Side-chain replacements in a nanobody designed against a DUF1934-containing protein

Target, a DUF1934-containing protein: MIEKNATIPVQVKLTTTVTQQGDTTTHHFVETGQLGQIQGTWYLRFQETTGHQTVPVSFRFDNQKQVRLLRNGENRLNFLFRDQAETENQYRTPFGLVKLQLKTQALHLDFDVEAAVGAFEVCYQLRQGGDPVGDYQIKLQFNS

Starting nanobody: EVQLVESGGGLVQAGGSLRLSCVASGIDVEDYILAWYRQPPGNERDWVATILDDDTNYADSVKGRFTVSRDNAKNTLYLQMNSLEPEDTATYYCWDFLSKIWGQGTLVTVSS

Predicted starting complex, target first:
């Protein structure tokens, strides 16, 4: 059991898949992260390492049907995934703020707080101004 | 090394307002999960608010009266407290999720 305001180290396995115009690209990351809670809300924080860059990533697990992703790289993503919903989200680039419509197609969260083990999967689509941007999948696994 | 320094506490009458500051070093307030807690005299620390990017969450007892904000250029987290009540009397702390570091605290006393 994780105490109030305590965090523990976990191994994080992240797989991201992007499909645009028939082309599919997949990335895999294995990192060490910190899992903990603030007033009953669970957070996972880690760094993605890709070549020359390290990007902070935070997941907030609101409940079984709602998860927030913040990825603070050169481009900043702040995405709310809400099962069976479309949300308006922001994507900040060096050239300006882009507003995106995010449609969550499937969301699964399986989190055992006592074991500090979990899995999160989401499939979603992005649109900009009504125009399709792509189809995306995130698979996240963590264990202590 | 992460360091958090709170300031802005003081004595204020009920119904008044006060703004607390938490100056950070060793982290960027823009990129981190940060929180405000308070410890009433003789009691445990209670959660007040959390901020992640632009998303804020508040304890029910302070919703509508307290607002968290950031000034990234000054690397400072703020807690604007309005409509203060005697029950808000406490030492207020900022806290960083990743480093688990607490500030030293700043005392707020609300008189009736």
């Amino acid at each position: 059991m994780i105490e109030k305001n305590a965090t523990i180290p976990v191994q994080v396995k992240l797989t991201t898949t992007v499909t645009q115009q028939g082309d599919t690209t997949t990335h895999h990351f294995v990192e060490t992260g910190q899992l903990g809670q603030i007033q009953g809300t669970w957070y996972l924080r880690f760094q993605e390492t890709t070549g020359h860059q390290t990007v902070p990533v935070s997941f907030r697990f609101d409940n079984q049907k709602q998860v927030r992703l913040l990825r603070n790289g050169e481009n900043r993503l702040n995405f709310l995934f809400r099962d069976q919903a479309e949300t308006e989200n922001q994507y900040r680039t060096p050239f300006g703020l882009v507003k995106l419509q995010l449609k969550t197609q499937a969301l699964h969260l399986d989190f055992d707080v006592e074991a500090a083990v979990g899995a999160f999967e989401v499939c979603y689509q992005l649109r900009q101004g009504g125009d399709p941007v792509g189809d995306y999948q995130i698979k996240l696994q963590f264990n202590s | 090394e992460v360091q958090l320094v709170e300031s802005g506490g003081g004595l204020v009458q009920a119904g008044g307002s006060l703004r607390l500051s938490c100056v950070a070093s060793g982290i960027d307030v823009e990129d981190y999960i940060l929180a405000w807690y308070r410890q009433p005299p003789g009691n445990e620390r209670d959660w007040v608010a959390t901020i992640l990017d632009d998303d804020t969450n508040y304890a029910d007892s302070v919703k509508g009266r307290f607002t968290v904000s950031r000034d990234n250029a000054k690397n400072t987290l703020y807690l604007q407290m309005n409509s203060l009540e005697p029950e808000d009397t406490a030492t207020y702390y900022c806290w960083d999720f990743l480093s688990k570091i607490w500030g030293q605290g700043t005392l707020v006393t609300v008189s009736s």

All structures and outcomes described here are model predictions, and none comes from an experiment.

1. The variant with valine in place of binder Ile33, aspartate in place of Asn57 and leucine in place of Phe97 is predicted to bind worse than the starting nanobody, which remains the parent sequence. Val33 still meets target Tyr43, but Leu97 does not reach target Arg45, Asp57 has no stable partner, and binder Glu30 loses its salt bridge to target Arg76. No single replacement can be blamed.

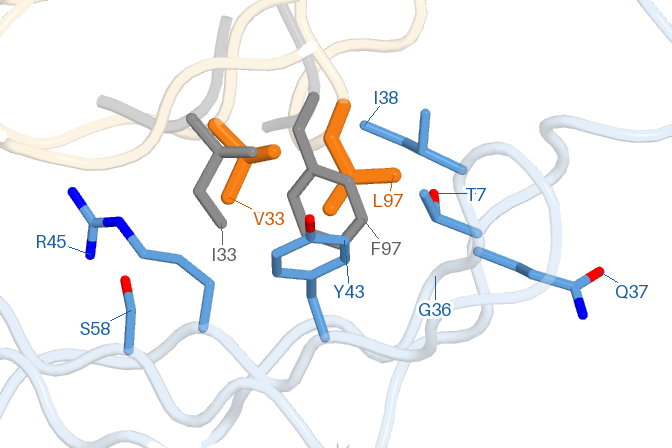
Leucine in place of Phe97 and valine in place of Ile33 (old side chains gray, new orange), with target Ile38, Tyr43 and Arg45 (blue). These views use one predicted model apiece and draw its polar contacts as dashes; only those that persist from model to model count as bonds in the text.

2. The predicted consequence of tyrosine in place of Trp95, in CDR3, is greatly weakened binding. Tryptophan lies against target Asn5 and Ile38, whereas tyrosine only hydrogen-bonds to the Asn5 backbone. Binder Trp47 also loses target Ile38, suggesting that nonpolar cover of this residue matters.

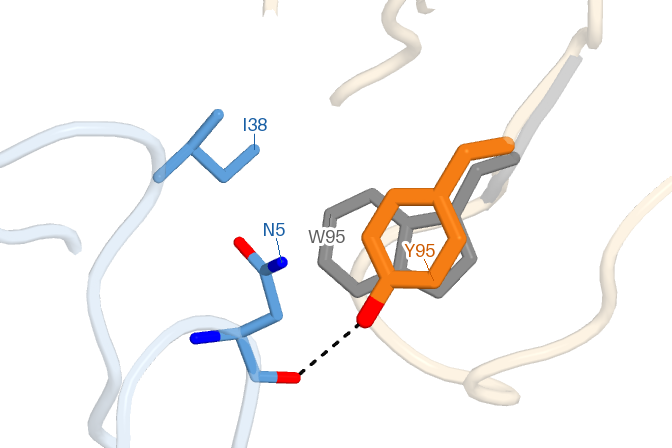
Tyrosine in place of Trp95, with target Asn5 and Ile38.

3. The variant with tyrosine in place of both Glu30 and Asp31 and serine in place of Phe97 is computed to be strongly affinity-lowering. The complex cannot be modelled reliably. Plausible causes are the removal of the CDR1 acids that pair with target Arg76 and of the ring covering target Gly36, Ile38 and Tyr43.

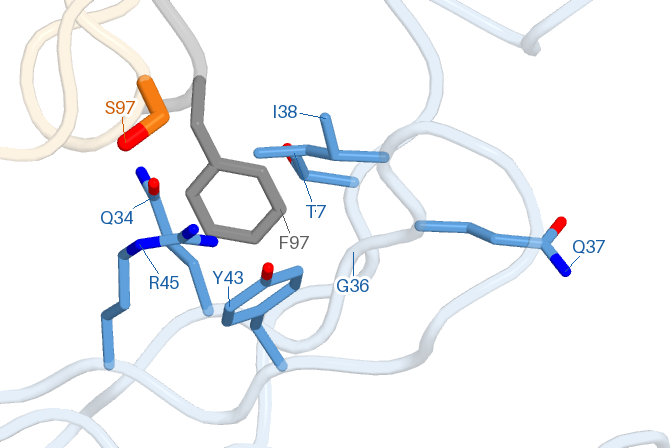
Serine in place of Phe97, with target Gly36, Ile38 and Tyr43.

4. With glutamate in place of Asp31 and histidine in place of both Asp53 and Phe97, the nanobody is predicted to bind far worse. Its placement becomes uncertain, so the new contacts are unknown. In the parent sequence, the aspartates pair with target Arg76 and Arg92, respectively, and Phe97 supplies broad nonpolar contact.

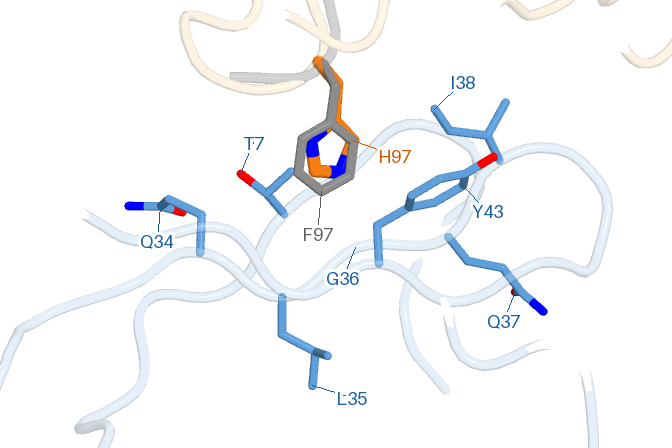
Histidine in place of Phe97, with target Thr7, Ile38 and Tyr43.

5. The modelled consequence of leucine in place of Phe97 alone is roughly preserved binding. Leucine gives up target Arg45 but retains target Thr7, Gly36, Ile38 and Tyr43, so an aliphatic side chain appears sufficient here. The parent sequence is unchanged.

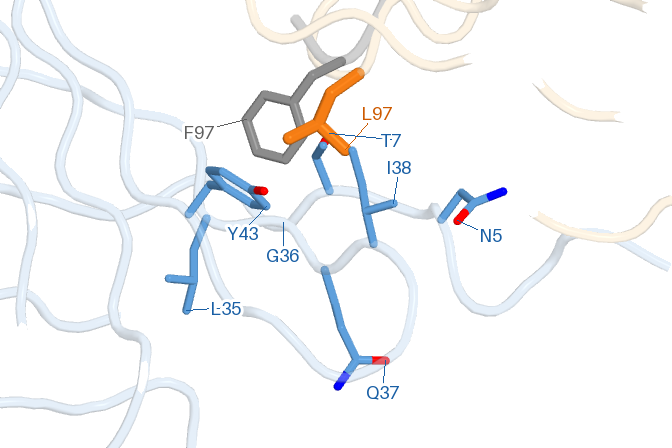
Leucine in place of Phe97, with target Thr7, Gly36, Ile38 and Tyr43.

6. The variant with glycine in place of Asp53, leucine in place of Phe97 and arginine in place of Lys100 is predicted to be affinity-preserving, and is not adopted. Gly53 forfeits the hydrogen bond to target Asn78 and the salt bridge to target Arg92, while position 100 shifts from target Thr7 to Ala6. The original contacts seem dispensable in this combination.

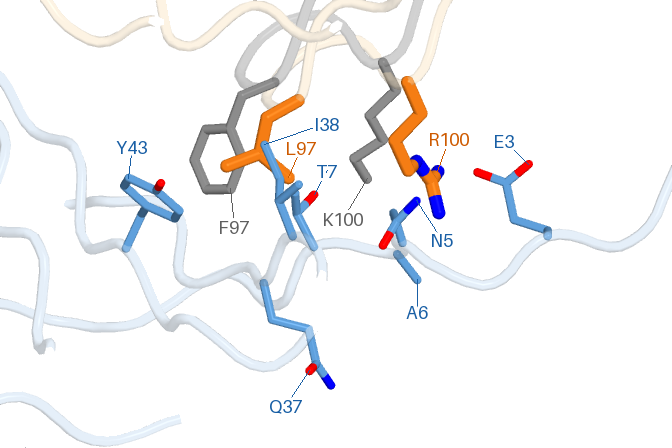
Leucine in place of Phe97 and arginine in place of Lys100, with target Ala6, Thr7 and Ile38.

7. The variant with glutamate in place of Asn57, in CDR2, is predicted to bind better and becomes the parent sequence. Local contacts do not explain this: asparagine grazes target Tyr43 and Arg60, and glutamate sits near the like-charged target Asp62. Elsewhere, binder Trp102 gains contact with target Asn5, and binder Asp55 trades its salt bridge with target Arg60 for a hydrogen bond to target Asn78.

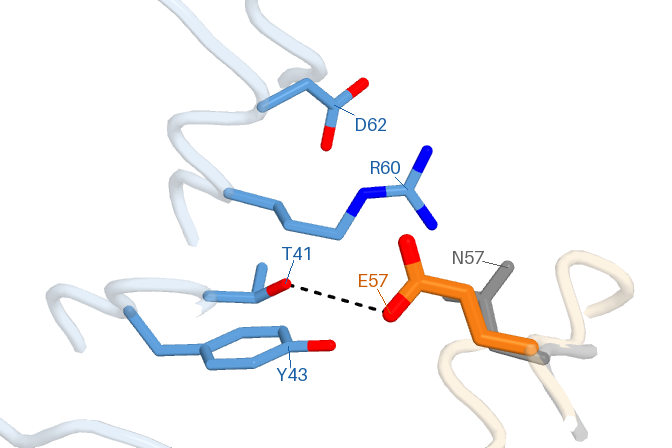
Glutamate in place of Asn57, with target Thr41, Tyr43, Arg60 and Asp62.

8. The computed consequence of leucine in place of Glu30, lysine in place of Asp31 and valine in place of Ile33 is much weaker binding. Val33 keeps target Tyr43, but the salt bridges from positions 30 and 31 to target Arg76 disappear. Lys31 rests against target Pro56 and Asn72, bringing positive charge to an arginine-rich surface that probably disfavors it.

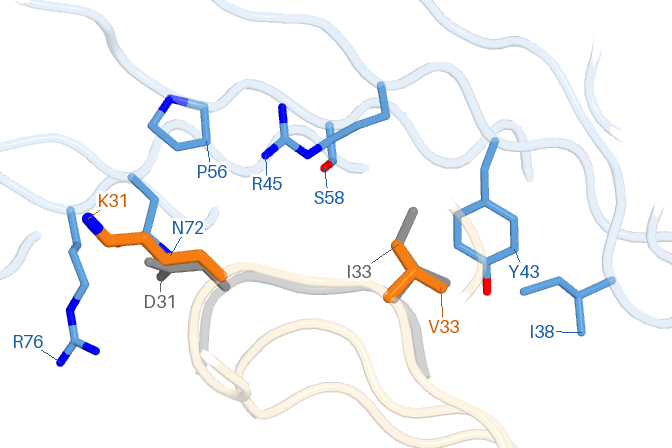
Lysine in place of Asp31 and valine in place of Ile33, with target Tyr43, Pro56, Asn72 and Arg76.

9. The variant with tryptophan in place of Glu30 and phenylalanine in place of Glu57 is modelled as strongly affinity-lowering. No dependable arrangement of the complex emerges. Tryptophan cannot reproduce the salt bridge to target Arg76, although its effect is inseparable from that of Phe57.

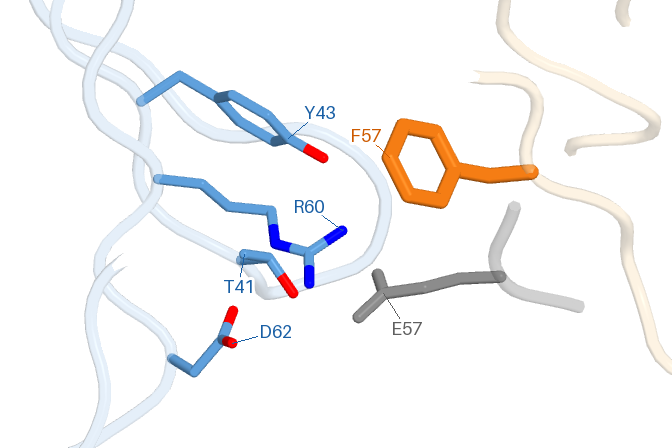
Phenylalanine in place of Glu57, with target Tyr43, Arg60 and Asp62.

10. With valine in place of Ile33, leucine in place of Phe97 and phenylalanine in place of Leu98, the nanobody is expected to bind better, and all three replacements enter the parent sequence. Phe98 keeps the contacts of leucine with target Gln34 and Arg45 and extends to target Thr7, Tyr43 and Leu44. Binder Tyr32 now hydrogen-bonds to target Arg45, which position 97 releases. The broader reach of Phe98 is a plausible contributor, but is not tested alone.

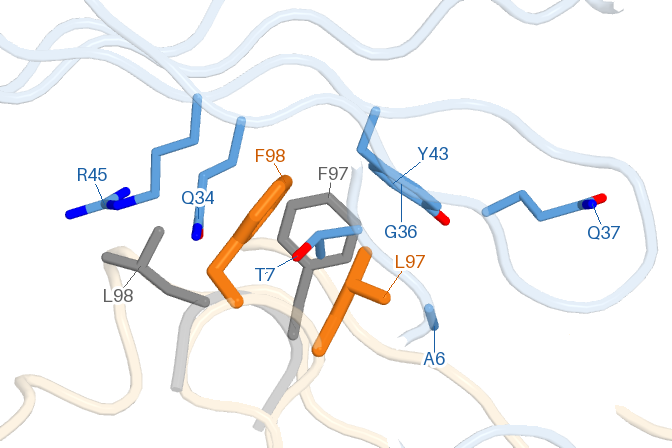
Leucine in place of Phe97 and phenylalanine in place of Leu98, with target Thr7, Gln34, Tyr43 and Arg45.

11. The predicted consequence of lysine in place of Asp31 and leucine in place of Phe98 is severely weakened binding. The nanobody cannot be positioned with confidence. Reversing the charge that faces target Arg76 and removing the ring beside target Tyr43 and Leu44 may both contribute.

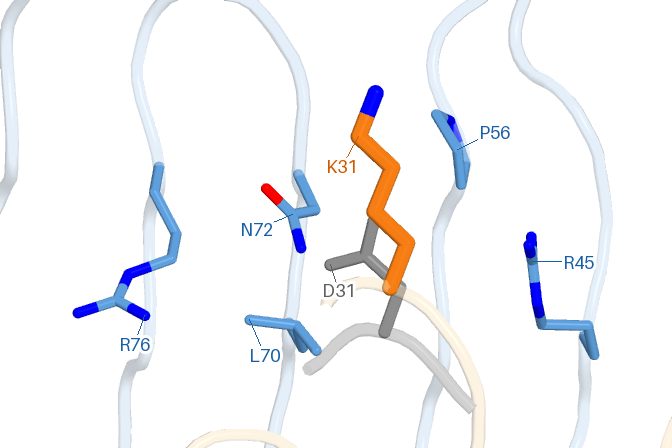
Lysine in place of Asp31, with target Arg45, Asn72 and Arg76.

12. The variant with glycine in place of Glu30 and glutamine in place of Phe98 is computed to lower affinity sharply. Gly30 retains a backbone hydrogen bond to target Arg76 but loses the salt bridges to target Arg76 and Arg92. Gln98 offers a hydrogen bond to target Arg45, probably a poor exchange for a broad aromatic surface.

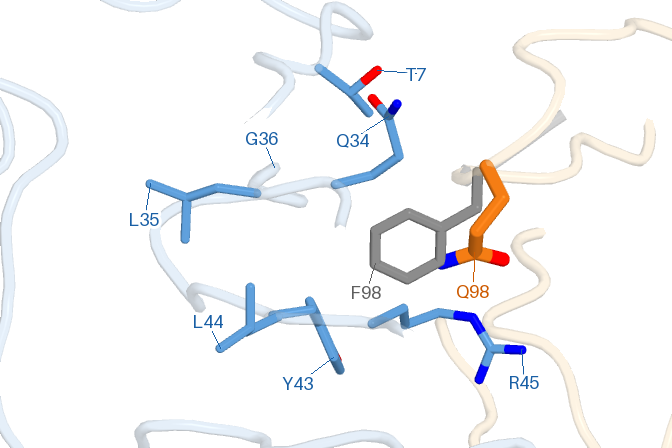
Glutamine in place of Phe98, with target Gln34, Tyr43 and Arg45.

13. The variant with phenylalanine in place of Thr50 and glutamine in place of both Asp53 and Lys100 is predicted to bind far worse. Gln53 loses polar contacts with target Arg76 and Asn78, and Gln100 leaves target Thr7 for the Asn5 backbone. Phe50 settles against target Ile38 and Gln39, while binder Trp47 loses Ile38. Because variant 6 tolerates changes at positions 53 and 100, crowding by Phe50 is a reasonable suspect.

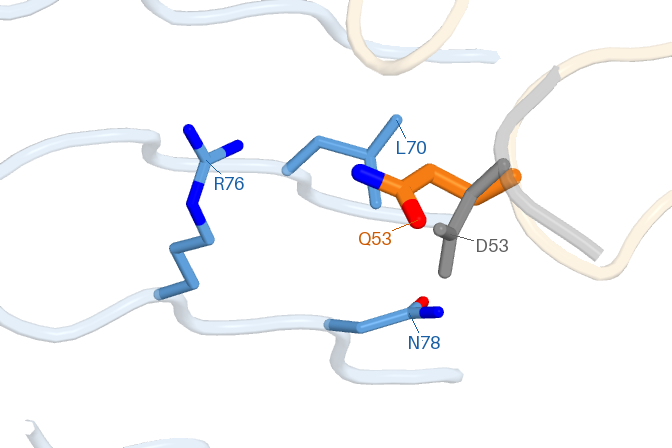
Glutamine in place of Asp53, with target Leu70, Arg76 and Asn78.

14. The modelled consequence of isoleucine in place of Val29, aspartate in place of Glu57 and tryptophan in place of Phe98 is essentially preserved binding. Position 29 has no lasting target contact either way, and Trp98 covers the same residues as phenylalanine. Asp57 gains a salt bridge to target Arg60 without evident net benefit, and the parent sequence stands.

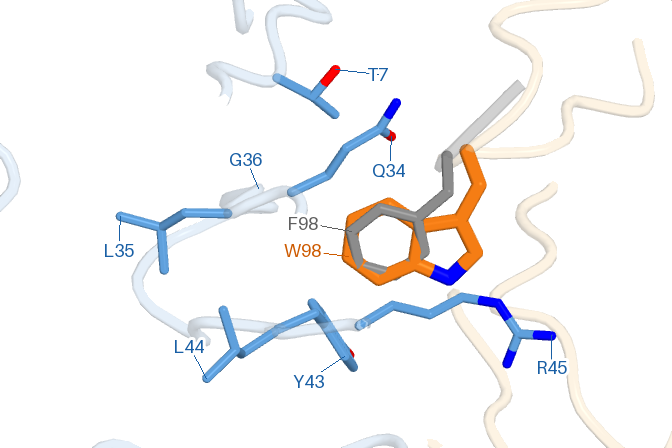
Tryptophan in place of Phe98, with target Thr7, Gln34, Tyr43, Leu44 and Arg45.

15. The variant with isoleucine in place of Thr50, glutamate in place of Asp53 and serine in place of Lys100 is predicted to be strongly affinity-lowering. Glu53 still pairs with target Arg76 but loses target Asn78, and Ser100 lacks the hydrogen bond to target Thr7. Ile50 presses on target Ile38 and Tyr43, which threonine only skims. As in variant 13, binder Trp47 loses target Ile38, again suggesting crowding from position 50.

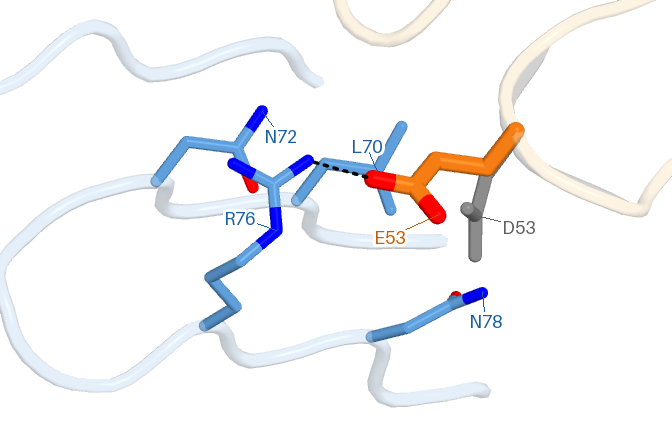
Glutamate in place of Asp53, with target Leu70, Arg76 and Asn78.

16. With tyrosine in place of Asp31 and histidine in place of Phe98, the nanobody is expected to bind much worse. Tyr31 keeps the backbone hydrogen bond to target Arg45 but not the salt bridge to target Arg76, and His98 contacts only target Arg45. The losses of charge pairing and of nonpolar surface may both matter.

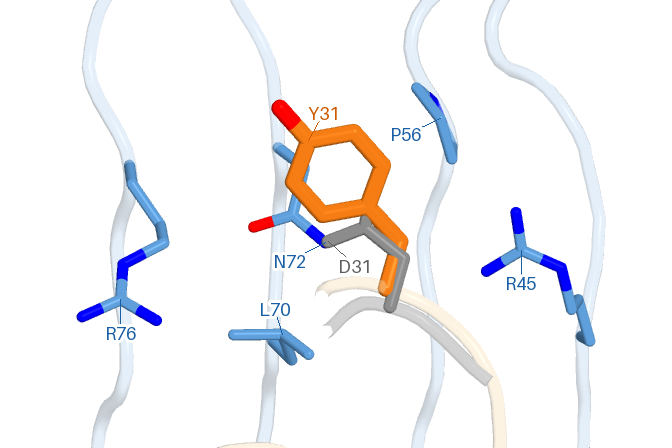
Tyrosine in place of Asp31, with target Arg45, Asn72 and Arg76.

17. The predicted consequence of phenylalanine in place of Leu52 and asparagine in place of Ser99 is strengthened binding, and both replacements are adopted. Leu52 touches target Tyr43 and Leu70, and the larger ring also reaches target Ser58, Arg60 and Arg68, although binder Trp95 loses target Ile38. Aromatic faces generally suit arginine neighbors, and position 99 makes no persistent target contact. This points toward Phe52, but no variant separates the two.

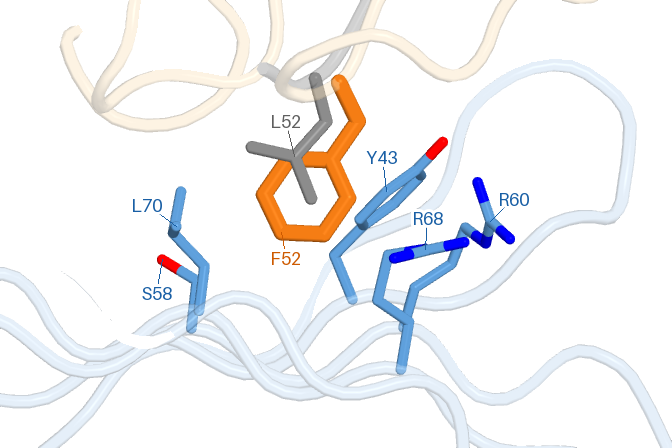
Phenylalanine in place of Leu52, with target Tyr43, Ser58, Arg60, Arg68 and Leu70.

Variant 17 is the best design overall and is predicted to bind far better than the starting nanobody, with a confidently modelled interface. Its accumulated replacements are Val33, Phe52, Glu57, Leu97, Phe98 and Asn99.

Final sequence: EVQLVESGGGLVQAGGSLRLSCVASGIDVEDYVLAWYRQPPGNERDWVATIFDDDTEYADSVKGRFTVSRDNAKNTLYLQMNSLEPEDTATYYCWDLFNKIWGQGTLVTVSS

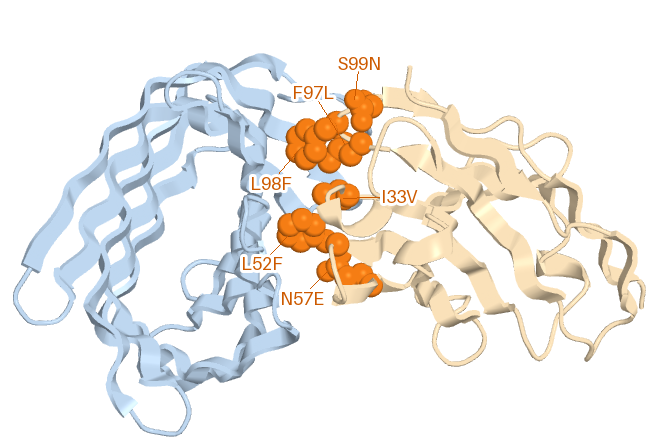
The final complex, with the target pale blue, the binder pale orange and side chains that differ from the start as orange spheres.

The predictions favor a binder that covers the target's strands around Ile38 and Tyr43 with hydrophobic side chains and meets its arginines with acids. In CDR1, Glu30 and Asp31 pair with target Arg76. Every variant that replaces either fares far worse, although each also carries other replacements. In CDR3, position 97 accepts leucine or phenylalanine, and position 98 appears best served by phenylalanine or tryptophan, spanning target Thr7, Gln34, Tyr43, Leu44 and Arg45.

In CDR2, the favored design has an aromatic ring at position 52, Asp55 paired with target Arg60 and Arg68, and Glu57, which hydrogen-bonds to target Thr41 in the final model. Framework Trp47 covers target Ile38 and Gln39.

The predictions argue against tyrosine at binder position 95. On the weaker evidence of combined replacements, they also discourage neutral or positive residues at 30 and 31, serine or histidine at 97, glutamine or histidine at 98, and bulky side chains in place of Thr50.